# Small ribosomal subunit protein uS15y: a minibinder, mutant by mutant

Target: small ribosomal subunit protein uS15y, from a eukaryote.

Target sequence: MGRMHSRGKGISASALPYKRSSPSWLKTTSQDVDESICKFAKKGLTPSQIGVILRDSHGIPQVKSVTGSKILRILKAHGLAPEIPEDLYHLIKKAVAIRKHLERNRKDKDSKFRLILVESRIHRLARYYKKTKKLPPVWKYESTTASTLVA

Starting binder, the first baseline: DELFEEYKEMVKEALEALFDYAADFYGEGMKELKEAFMENLEGLDDVEEFAAFIELFKKVLEIVEGNEELYKMFEEMIEFMEEMLEELEAAQ

A model of the two together, with the target as the first chain:
């Protein structure tokens, strides 16, 4: 990858010992972005939601390089990272909602089918995250206690 | 091996639920179709046979074509099995 910012001369000659690694406005913008990311995370927003908000609401020129993965890294640096990966969290939340619906509607075979598919996806995704060390290897989805994992 | 058998059990459970729902629409013919597919599934020994099973199952879409809701459920089942096939092929 080349330089992220190339000046009009086509060659960045800055060998400055500090410091002139980036313009002052860029550095301030980066700090503002980090601060906003932490603020949204404290409000309970997911990394994906934060990314969308930053792209739509803040008009920051470098936002297109800020993805959910980069936002997650920033949150980890500040101790605000979620314990369960976002996509796994959403699947678990969906399964809990379907199970709650089925407690009142035992004959809803459509929802029963969907629950089976969602729980299968939970198990398979959790297996993937255990292999990539994003979940503890002892982590296990249990339908009876899953509601405690989600809000 | 263990992954294949685990996925086969997941498919079994999902197919049971799907066919139980479909039975409300098609009666005895659907029950016979369920039995045929469940027996075929139990007999699968490897990933290549699972791939062939999925292709055979896709023909059921023609049978349920007249029921939009059921058609979508069978499409979801096919997608579910294709996800598993891709994972099983990557694991070989």
């Amino acid at each position: 990858m080349g330089r992220m910012h190339s000046r009009g001369k086509g060659i960045s000659a800055s060998a400055l010992p500090y410091k002139r690694s980036s313009p002052s406005w860029l550095k301030t913008t980066s700090q503002d972005v980090d601060e906003s990311i932490c603020k949204f995370a404290k409000k309970g927003l997911t990394p994906s939601q934060i990314g969308v908000i930053l792209r739509d609401s803040h008009g920051i020129p470098q936002v297109k390089s800020v993805t959910g993965s980069k936002i997650l890294r920033i949150l980890k640096a500040h101790g605000l990272a979620p314990e369960i990966p976002e996509d796994l969290y959403h699947l678990i939340k969906k399964a809990v909602a379907i199970r709650k619906h089925l407690e009142r509607n035992r004959k809803d075979k459509d929802s029963k089918f969907r629950l089976i598919l969602v729980e299968s996806r939970i198990h398979r995704l959790a297996r993937y995250y255990k292999k990539t060390k994003k979940l503890p290897p002892v982590w296990k989805y249990e339908s009876t206690t899953a509601s405690t994992l989600v809000a | 091996d263990e992954l294949f058998e685990e996925y086969k059990e997941m498919v079994k459970e999902a197919l049971e639920a799907l066919f139980d729902y479909a039975a409300d629409f098609y009666g005895e013919g659907m029950k016979e179709l369920k039995e045929a597919f469940m027996e075929n599934l139990e007999g699968l020994d490897d990933v290549e046979e699972f791939a062939a099973f999925i292709e055979l199952f896709k023909k059921v879409l023609e049978i349920v074509e007249g029921n939009e809701e059921l058609y979508k459920m069978f499409e979801e089942m096919i997608e579910f099995m294709e996800e598993m096939l891709e994972e099983l092929e990557a694991a070989q």

All structures and all effects on binding given here are the output of a structure prediction model; none has been measured in a laboratory.

## p.Glu13Lys, p.Tyr21Arg, p.Phe80Asn

The complex between the target and the p.Glu13Lys, p.Tyr21Arg, p.Phe80Asn variant is predicted to bind less tightly than the baseline, which stays in place. In the baseline, Glu13 and Tyr21 lie on the binder's first helix, against target Ile116 and target Lys109 and Asp110. Phe80, on the fourth helix, covers target Leu117 and Ser120. The mutant's pose is too uncertain to read new contacts. Asn80 is smaller and polar, so it probably makes a poorer partner for Leu117, but the three replacements are not separated.

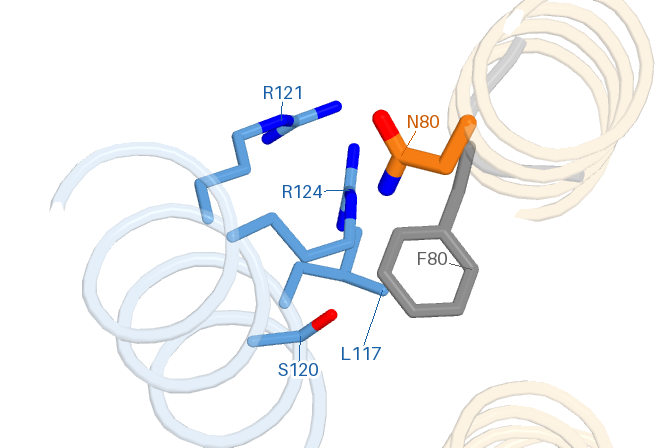
Close-up of p.Phe80Asn laid onto the earlier design's pose, with the old side chain gray, the new one orange and target Leu117, Ser120, Arg121 and Arg124 blue. Dashes in these pictures mark polar contacts in a single prediction; a bond that most other predictions lack is treated as absent in the text.

## p.Ala14Leu, p.Met73Val, p.Phe80Trp

After p.Ala14Leu, p.Met73Val and p.Phe80Trp, the predicted affinity for the target is lower, and the baseline is kept. Ala14, on the first helix, has only marginal contact with target Phe113, Ile116 and Leu117. Met73, on the fourth, lies against target Asp110 and Phe113, and Phe80 again covers Leu117 and Ser120. No reliable pose shows what replaces these contacts. Two side chains grow and one shrinks, so a poorer fit is a plausible cause, though not one that can be pinned to a position.

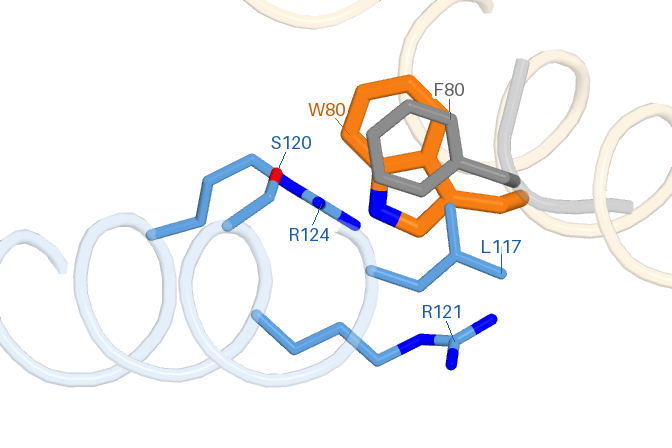
Close-up of p.Phe80Trp laid onto the earlier design's pose, with target Leu117, Ser120, Arg121 and Arg124.

## p.Leu3Met, p.Leu18Phe, p.Glu83Ala

Predicted affinity after p.Leu3Met, p.Leu18Phe and p.Glu83Ala stands below that of the baseline, which remains unchanged. On the first helix, Leu3 touches target Arg127 and Leu18 touches target Phe113. On the fourth, Glu83 forms salt bridges with target Arg121 and Arg124. Alanine has no charge and cannot form those bridges, which likely contributes to the loss. The pose itself is uncertain, and the effects of Met3 and Phe18 cannot be told apart from that of Ala83.

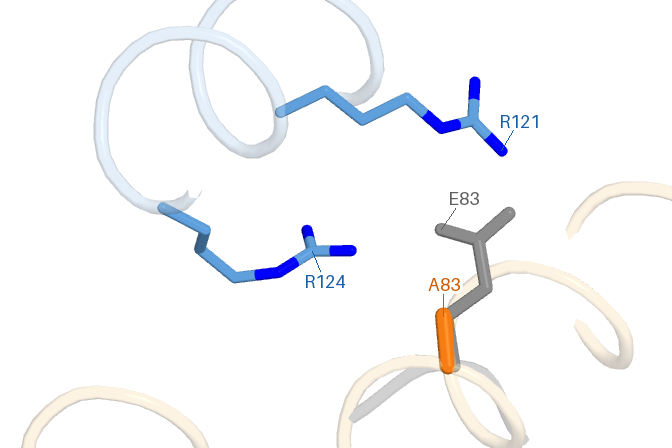
Close-up of p.Glu83Ala laid onto the earlier design's pose, with target Arg121 and Arg124.

## p.Tyr7Trp, p.Ala17Glu, p.Glu87Trp

The binder with p.Tyr7Trp, p.Ala17Glu and p.Glu87Trp is predicted to underperform the baseline, so none of the three is carried forward. In the baseline, Tyr7 and Ala17 on the first helix meet target Arg124 and Phe113 respectively, while Glu87 on the fourth helix forms a salt bridge with Arg124. The new arrangement is not predicted with confidence. Trp87 carries no negative charge to pair with Arg124, one likely cost among three simultaneous changes.

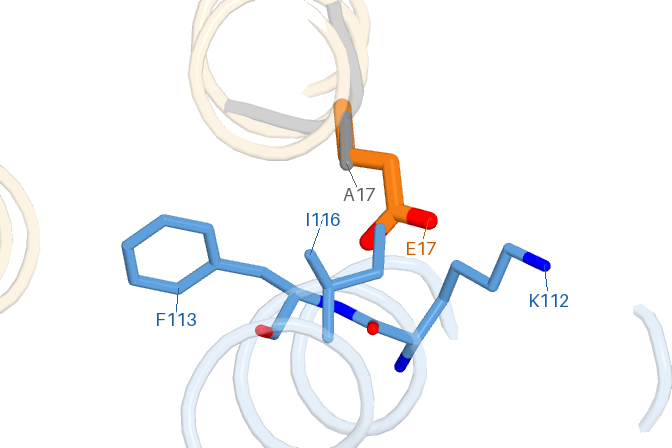
Close-up of p.Ala17Glu laid onto the earlier design's pose, with target Lys112, Phe113 and Ile116.

## p.Ala14Asn, p.Leu18Phe, p.Glu87Leu

The binder with p.Ala14Asn, p.Leu18Phe and p.Glu87Leu should, by prediction, bind the target less avidly than the baseline, which stands. Ala14 sits at the edge of contact with target Phe113, Ile116 and Leu117; Leu18 rests on Phe113; Glu87 pairs with target Arg124. Again the mutant has no trustworthy pose. Leu87 is uncharged, so losing the attraction to Arg124 may matter here, but Asn14 and Phe18 arrive with it.

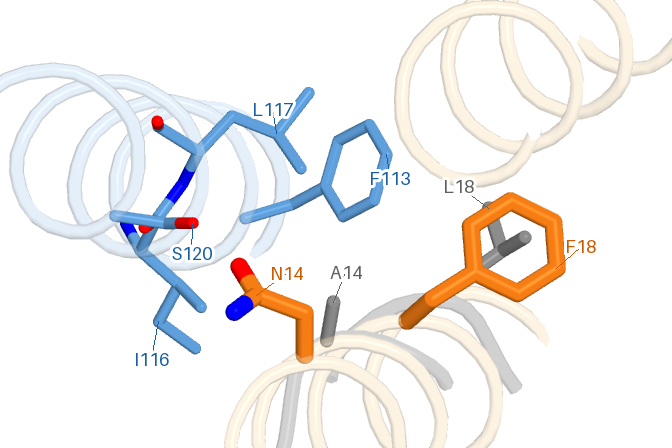
Close-up of p.Ala14Asn and p.Leu18Phe laid onto the earlier design's pose, with target Phe113, Ile116, Leu117 and Ser120.

## p.Leu3Asp, p.Met10Phe, p.Met77Val

What p.Leu3Asp, p.Met10Phe and p.Met77Val do to predicted binding is weaken it, and the baseline does not move. Leu3 and Met10, both on the first helix, contact target Arg127 and the pair Ser120 and Arg124. Met77, on the fourth, lies against target Phe113. The mutant's contacts cannot be read with confidence. Valine is shorter than methionine and may cover less of Phe113, but the other two changes could equally be responsible.

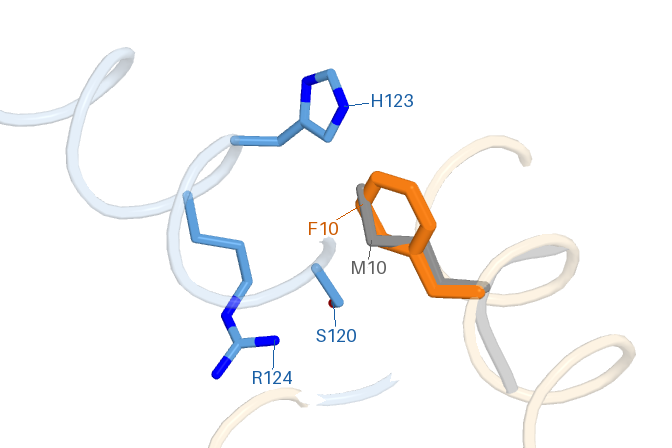
Close-up of p.Met10Phe, with target Ser120, His123 and Arg124.

## p.Glu13Gln, p.Asp24His, p.Glu69Asp

The complex between the target and the p.Glu13Gln, p.Asp24His, p.Glu69Asp variant is predicted to bind far more tightly than the baseline. All three replacements are carried forward in a new baseline. The contacts at these positions do not explain so large a gain: Gln13 only grazes target Ile116, where Glu13 packed against it, and His24 lies against target Lys109 in place of Asp24's salt bridge. Glu69 had sat near target Asp110, a like charge; Asp69 makes no lasting contact. Easing that repulsion may help, but the credit remains shared.

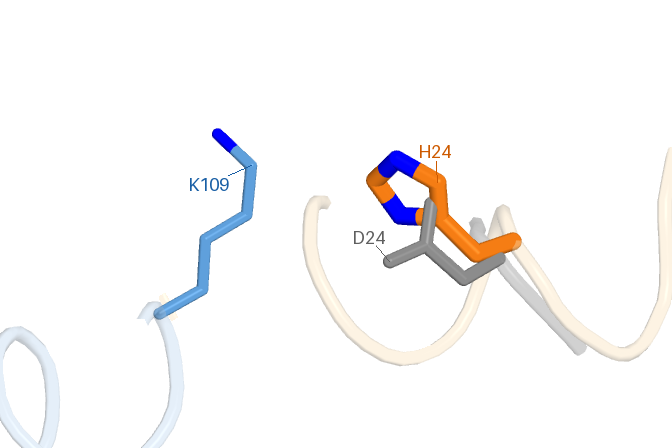
Close-up of p.Asp24His, with target Lys109.

## p.Leu3Phe, p.Ala14Val, p.Glu87Leu

After p.Leu3Phe, p.Ala14Val and p.Glu87Leu, the predicted affinity for the target is far lower, and the baseline holds. Before the change, Leu3 touches target Arg127, Ala14 skims Phe113, Ile116 and Leu117, and Glu87 both lies against Arg124 and pairs with its charge. The mutant is predicted in a different pose, where none of the three new residues keeps a stable contact with the target. Losing the negative charge at 87 may loosen the original arrangement.

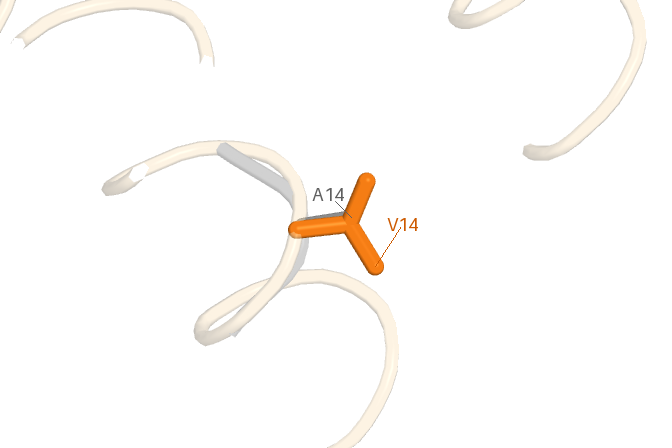
Close-up of p.Ala14Val, with the old binder laid onto the new pose and no target residue close enough to be drawn.

## p.Met73Leu, p.Phe80Leu, p.Glu87Trp

Predicted affinity after p.Met73Leu, p.Phe80Leu and p.Glu87Trp stands far below that of the baseline, which is retained. All three positions lie on the fourth helix: Met73 against target Asp110 and Phe113, Phe80 against Leu117 and Ser120, and Glu87 against Arg124. No confident pose replaces them. Leu80 stays hydrophobic but is smaller than phenylalanine and lacks its ring, so it may fill the space less well. Trp87 also gives up a charge, and the two effects are mixed.

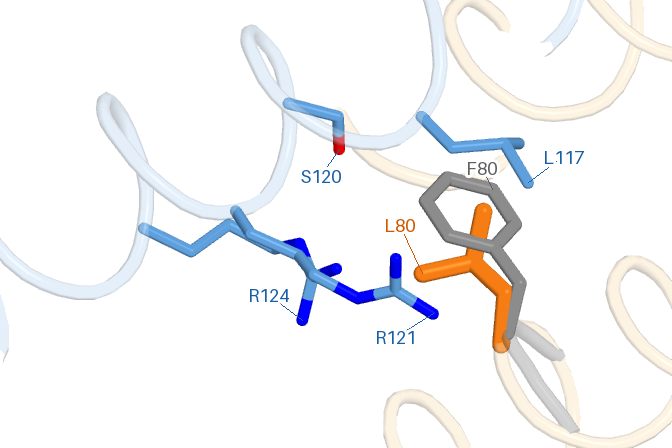
Close-up of p.Phe80Leu laid onto the earlier design's pose, with target Leu117, Ser120, Arg121 and Arg124.

## p.Met10Ser, p.Glu76Trp, p.Met77Val

The binder with p.Met10Ser, p.Glu76Trp and p.Met77Val is predicted to underperform the baseline by a wide margin, and nothing is carried forward. Met10 covers target Ser120 and Arg124, Glu76 on the fourth helix forms a salt bridge with target Arg114, and Met77 meets Phe113. In the mutant the binder adopts another pose and all three contacts vanish. Trp76 cannot offer Arg114 a negative charge, a likely part of the loss.

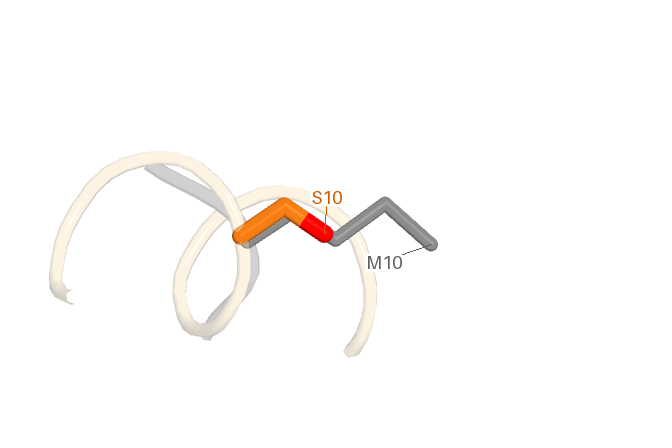
Close-up of p.Met10Ser, with the old binder laid onto the new pose and no target residue close enough to be drawn.

## p.Glu6Gln, p.Ala14Val, p.Tyr21Phe

The binder with p.Glu6Gln, p.Ala14Val and p.Tyr21Phe should, by prediction, bind the target far less avidly than the baseline, which stays. These positions share the first helix. Glu6 forms a salt bridge with target Arg127, Ala14 has slight contact with Phe113, Ile116 and Leu117, and Tyr21 lies against Lys109. The predicted pose shifts and these contacts are gone. Gln6 is neutral, so its lost attraction to Arg127 is one plausible reason.

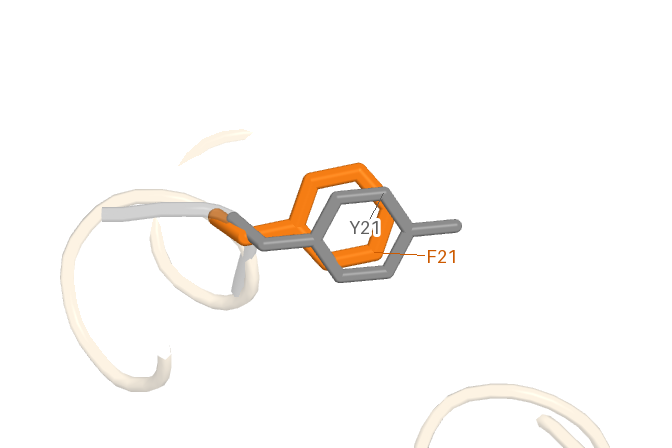
Close-up of p.Tyr21Phe, with the old binder laid onto the new pose and no target residue close enough to be drawn.

## p.Met10Gln, p.Glu76Trp, p.Glu87Gln

What p.Met10Gln, p.Glu76Trp and p.Glu87Gln do to predicted binding is weaken it, so the baseline is unchanged. Met10 starts against target Ser120 and Arg124, while Glu76 and Glu87 form salt bridges with target Arg114 and Arg124. None of the replacements holds a lasting target contact in the altered pose. Two negative charges facing arginines are removed together, which probably hurts, although Gln10 may add to the damage.

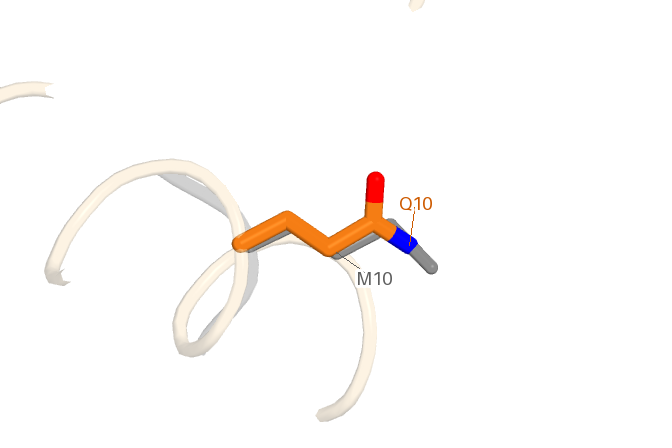
Close-up of p.Met10Gln, with the old binder laid onto the new pose and no target residue close enough to be drawn.

## p.Leu18Phe, p.Phe80His, p.Met84His

The complex between the target and the p.Leu18Phe, p.Phe80His, p.Met84His variant is predicted to bind far less tightly than the baseline, which is kept. Leu18 lies on target Phe113, Phe80 on Leu117 and Ser120, and Met84, also on the fourth helix, on Arg124. The mutant is modelled in a different pose without these contacts. Histidine is more polar than either residue it replaces, so the greasy part of the interface is probably weakened.

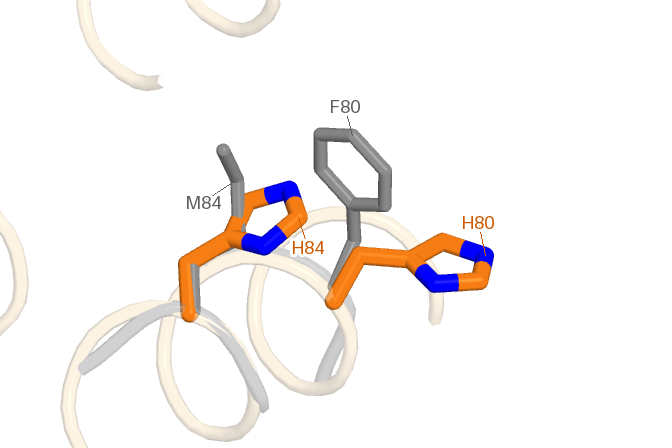
Close-up of p.Phe80His and p.Met84His, with the old binder laid onto the new pose and no target residue close enough to be drawn.

## p.Leu18Lys, p.Met73Leu, p.Glu87Asp

After p.Leu18Lys, p.Met73Leu and p.Glu87Asp, the predicted affinity for the target is far lower; the baseline remains. Leu18 and Met73 both contact target Phe113, Met73 also reaches Asp110, and Glu87 pairs with Arg124. The new pose keeps none of this. Lys18 places a positive charge where a hydrophobic side chain met an aromatic one, on a target surface already rich in lysine and arginine, and this is the likeliest of three possible causes.

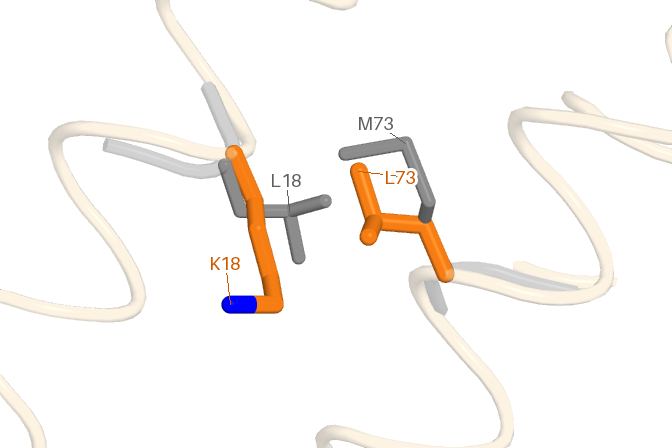
Close-up of p.Met73Leu and p.Leu18Lys, with the old binder laid onto the new pose and no target residue close enough to be drawn.

## p.Leu3Arg, p.Gln13Phe, p.Glu87Lys

Predicted affinity after p.Leu3Arg, p.Gln13Phe and p.Glu87Lys stands below that of the baseline, which stays as it is. Leu3 touches target Arg127, Gln13 grazes Ile116, and Glu87 pairs with Arg124. The mutant settles in another predicted pose, with no stable contact from the three new residues. Arg3 and Lys87 would bring positive charges towards target arginines, so repulsion is a reasonable explanation.

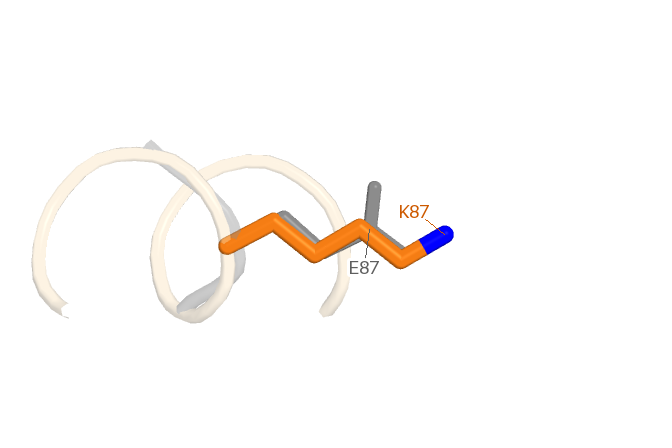
Close-up of p.Glu87Lys, with the old binder laid onto the new pose and no target residue close enough to be drawn.

## p.Gln13Glu, p.Ala17Val, p.Tyr21Arg

The binder with p.Gln13Glu, p.Ala17Val and p.Tyr21Arg is predicted to outbind the baseline, and all three replacements enter the new one. Position 13 thus returns to its starting residue, and Glu13 packs against target Ile116 where Gln13 only grazed it. Val17 keeps Ala17's contact with Phe113 and adds Ile116. Tyr21 lay on Lys109; Arg21 instead forms a salt bridge with Asp110. Asp69 now sits near Asp110 too, an unfavorable like-charge pair. Added hydrophobic contact and the new bridge probably outweigh it, in shares that cannot be divided.

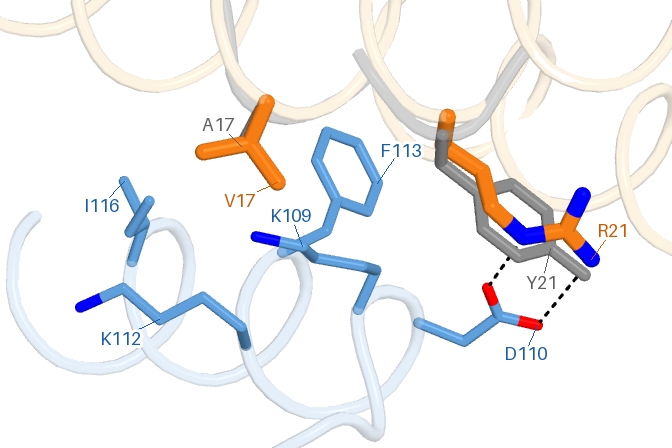
Close-up of p.Ala17Val and p.Tyr21Arg, with target Lys109, Asp110, Lys112, Phe113 and Ile116.

## p.Glu13Arg, p.Arg21Lys, p.Glu87Asp

The binder with p.Glu13Arg, p.Arg21Lys and p.Glu87Asp should, by prediction, bind the target less avidly than the baseline, which is retained. Yet most contacts survive: Arg13 still packs on target Ile116, Lys21 still bridges to Asp110, and Asp87 still pairs with Arg124. Ala14 even gains contact with Phe113, while Met10 loses its contact with Arg124. That loss may contribute, but the contacts do not clearly explain the result.

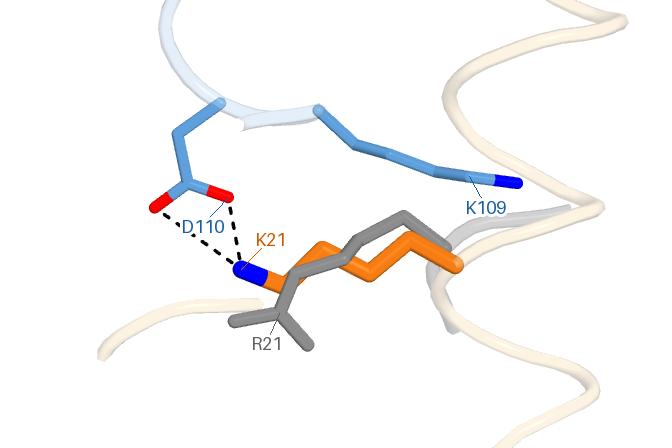
Close-up of p.Arg21Lys, with target Lys109 and Asp110.

## The final baseline

The best design overall is the one carrying p.Ala17Val, p.Tyr21Arg, p.Asp24His and p.Glu69Asp relative to the start. It is predicted to bind far more tightly than the starting binder, through a confidently modelled interface.

Final binder sequence: DELFEEYKEMVKEALEVLFDRAAHFYGEGMKELKEAFMENLEGLDDVEEFAAFIELFKKVLEIVEGNEDLYKMFEEMIEFMEEMLEELEAAQ

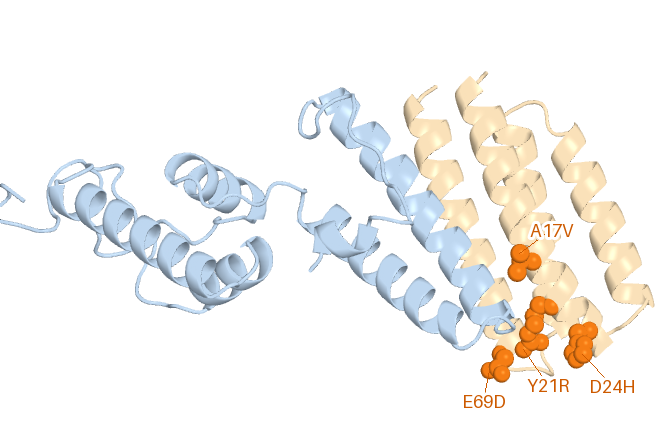
The whole final complex, with the target pale blue, the binder pale orange and the side chains that differ from the start shown as orange spheres.

## What this target wants from a binder

The predictions favor two binder helices that combine a hydrophobic strip with acidic residues. Leu18, Met73 and Met77 meet target Phe113, joined by Val17, which also reaches Ile116. Phe80 covers Leu117 and Ser120. Asn, Trp, Leu and His at position 80 all appear in weaker mutants, so phenylalanine is the safest choice there, though never tested alone. Leu3, Met10 and Met84 lie against target arginines, and no set that replaces them improves the prediction.

Around that strip, the target is strongly positive. Glu6, Glu76, Glu83 and Glu87 face Arg127, Arg114, Arg121 and Arg124, and the predictions favor keeping them acidic. Every set that changes position 87 does worse, even with aspartate, but always alongside other changes.

Target Asp110 is the exception and calls for a positive partner. Arg21 supplies one in the final design, yet the same residue also appears in the weaker first mutant, so its benefit may depend on its surroundings. Position 13 tolerates Glu or Gln in the improving sets, while Lys, Arg and Phe occur only in weaker ones.

What to avoid, as far as these grouped changes can show, is removing acids that face arginines, placing positive charges beside them, or trading the hydrophobic contacts for polar side chains.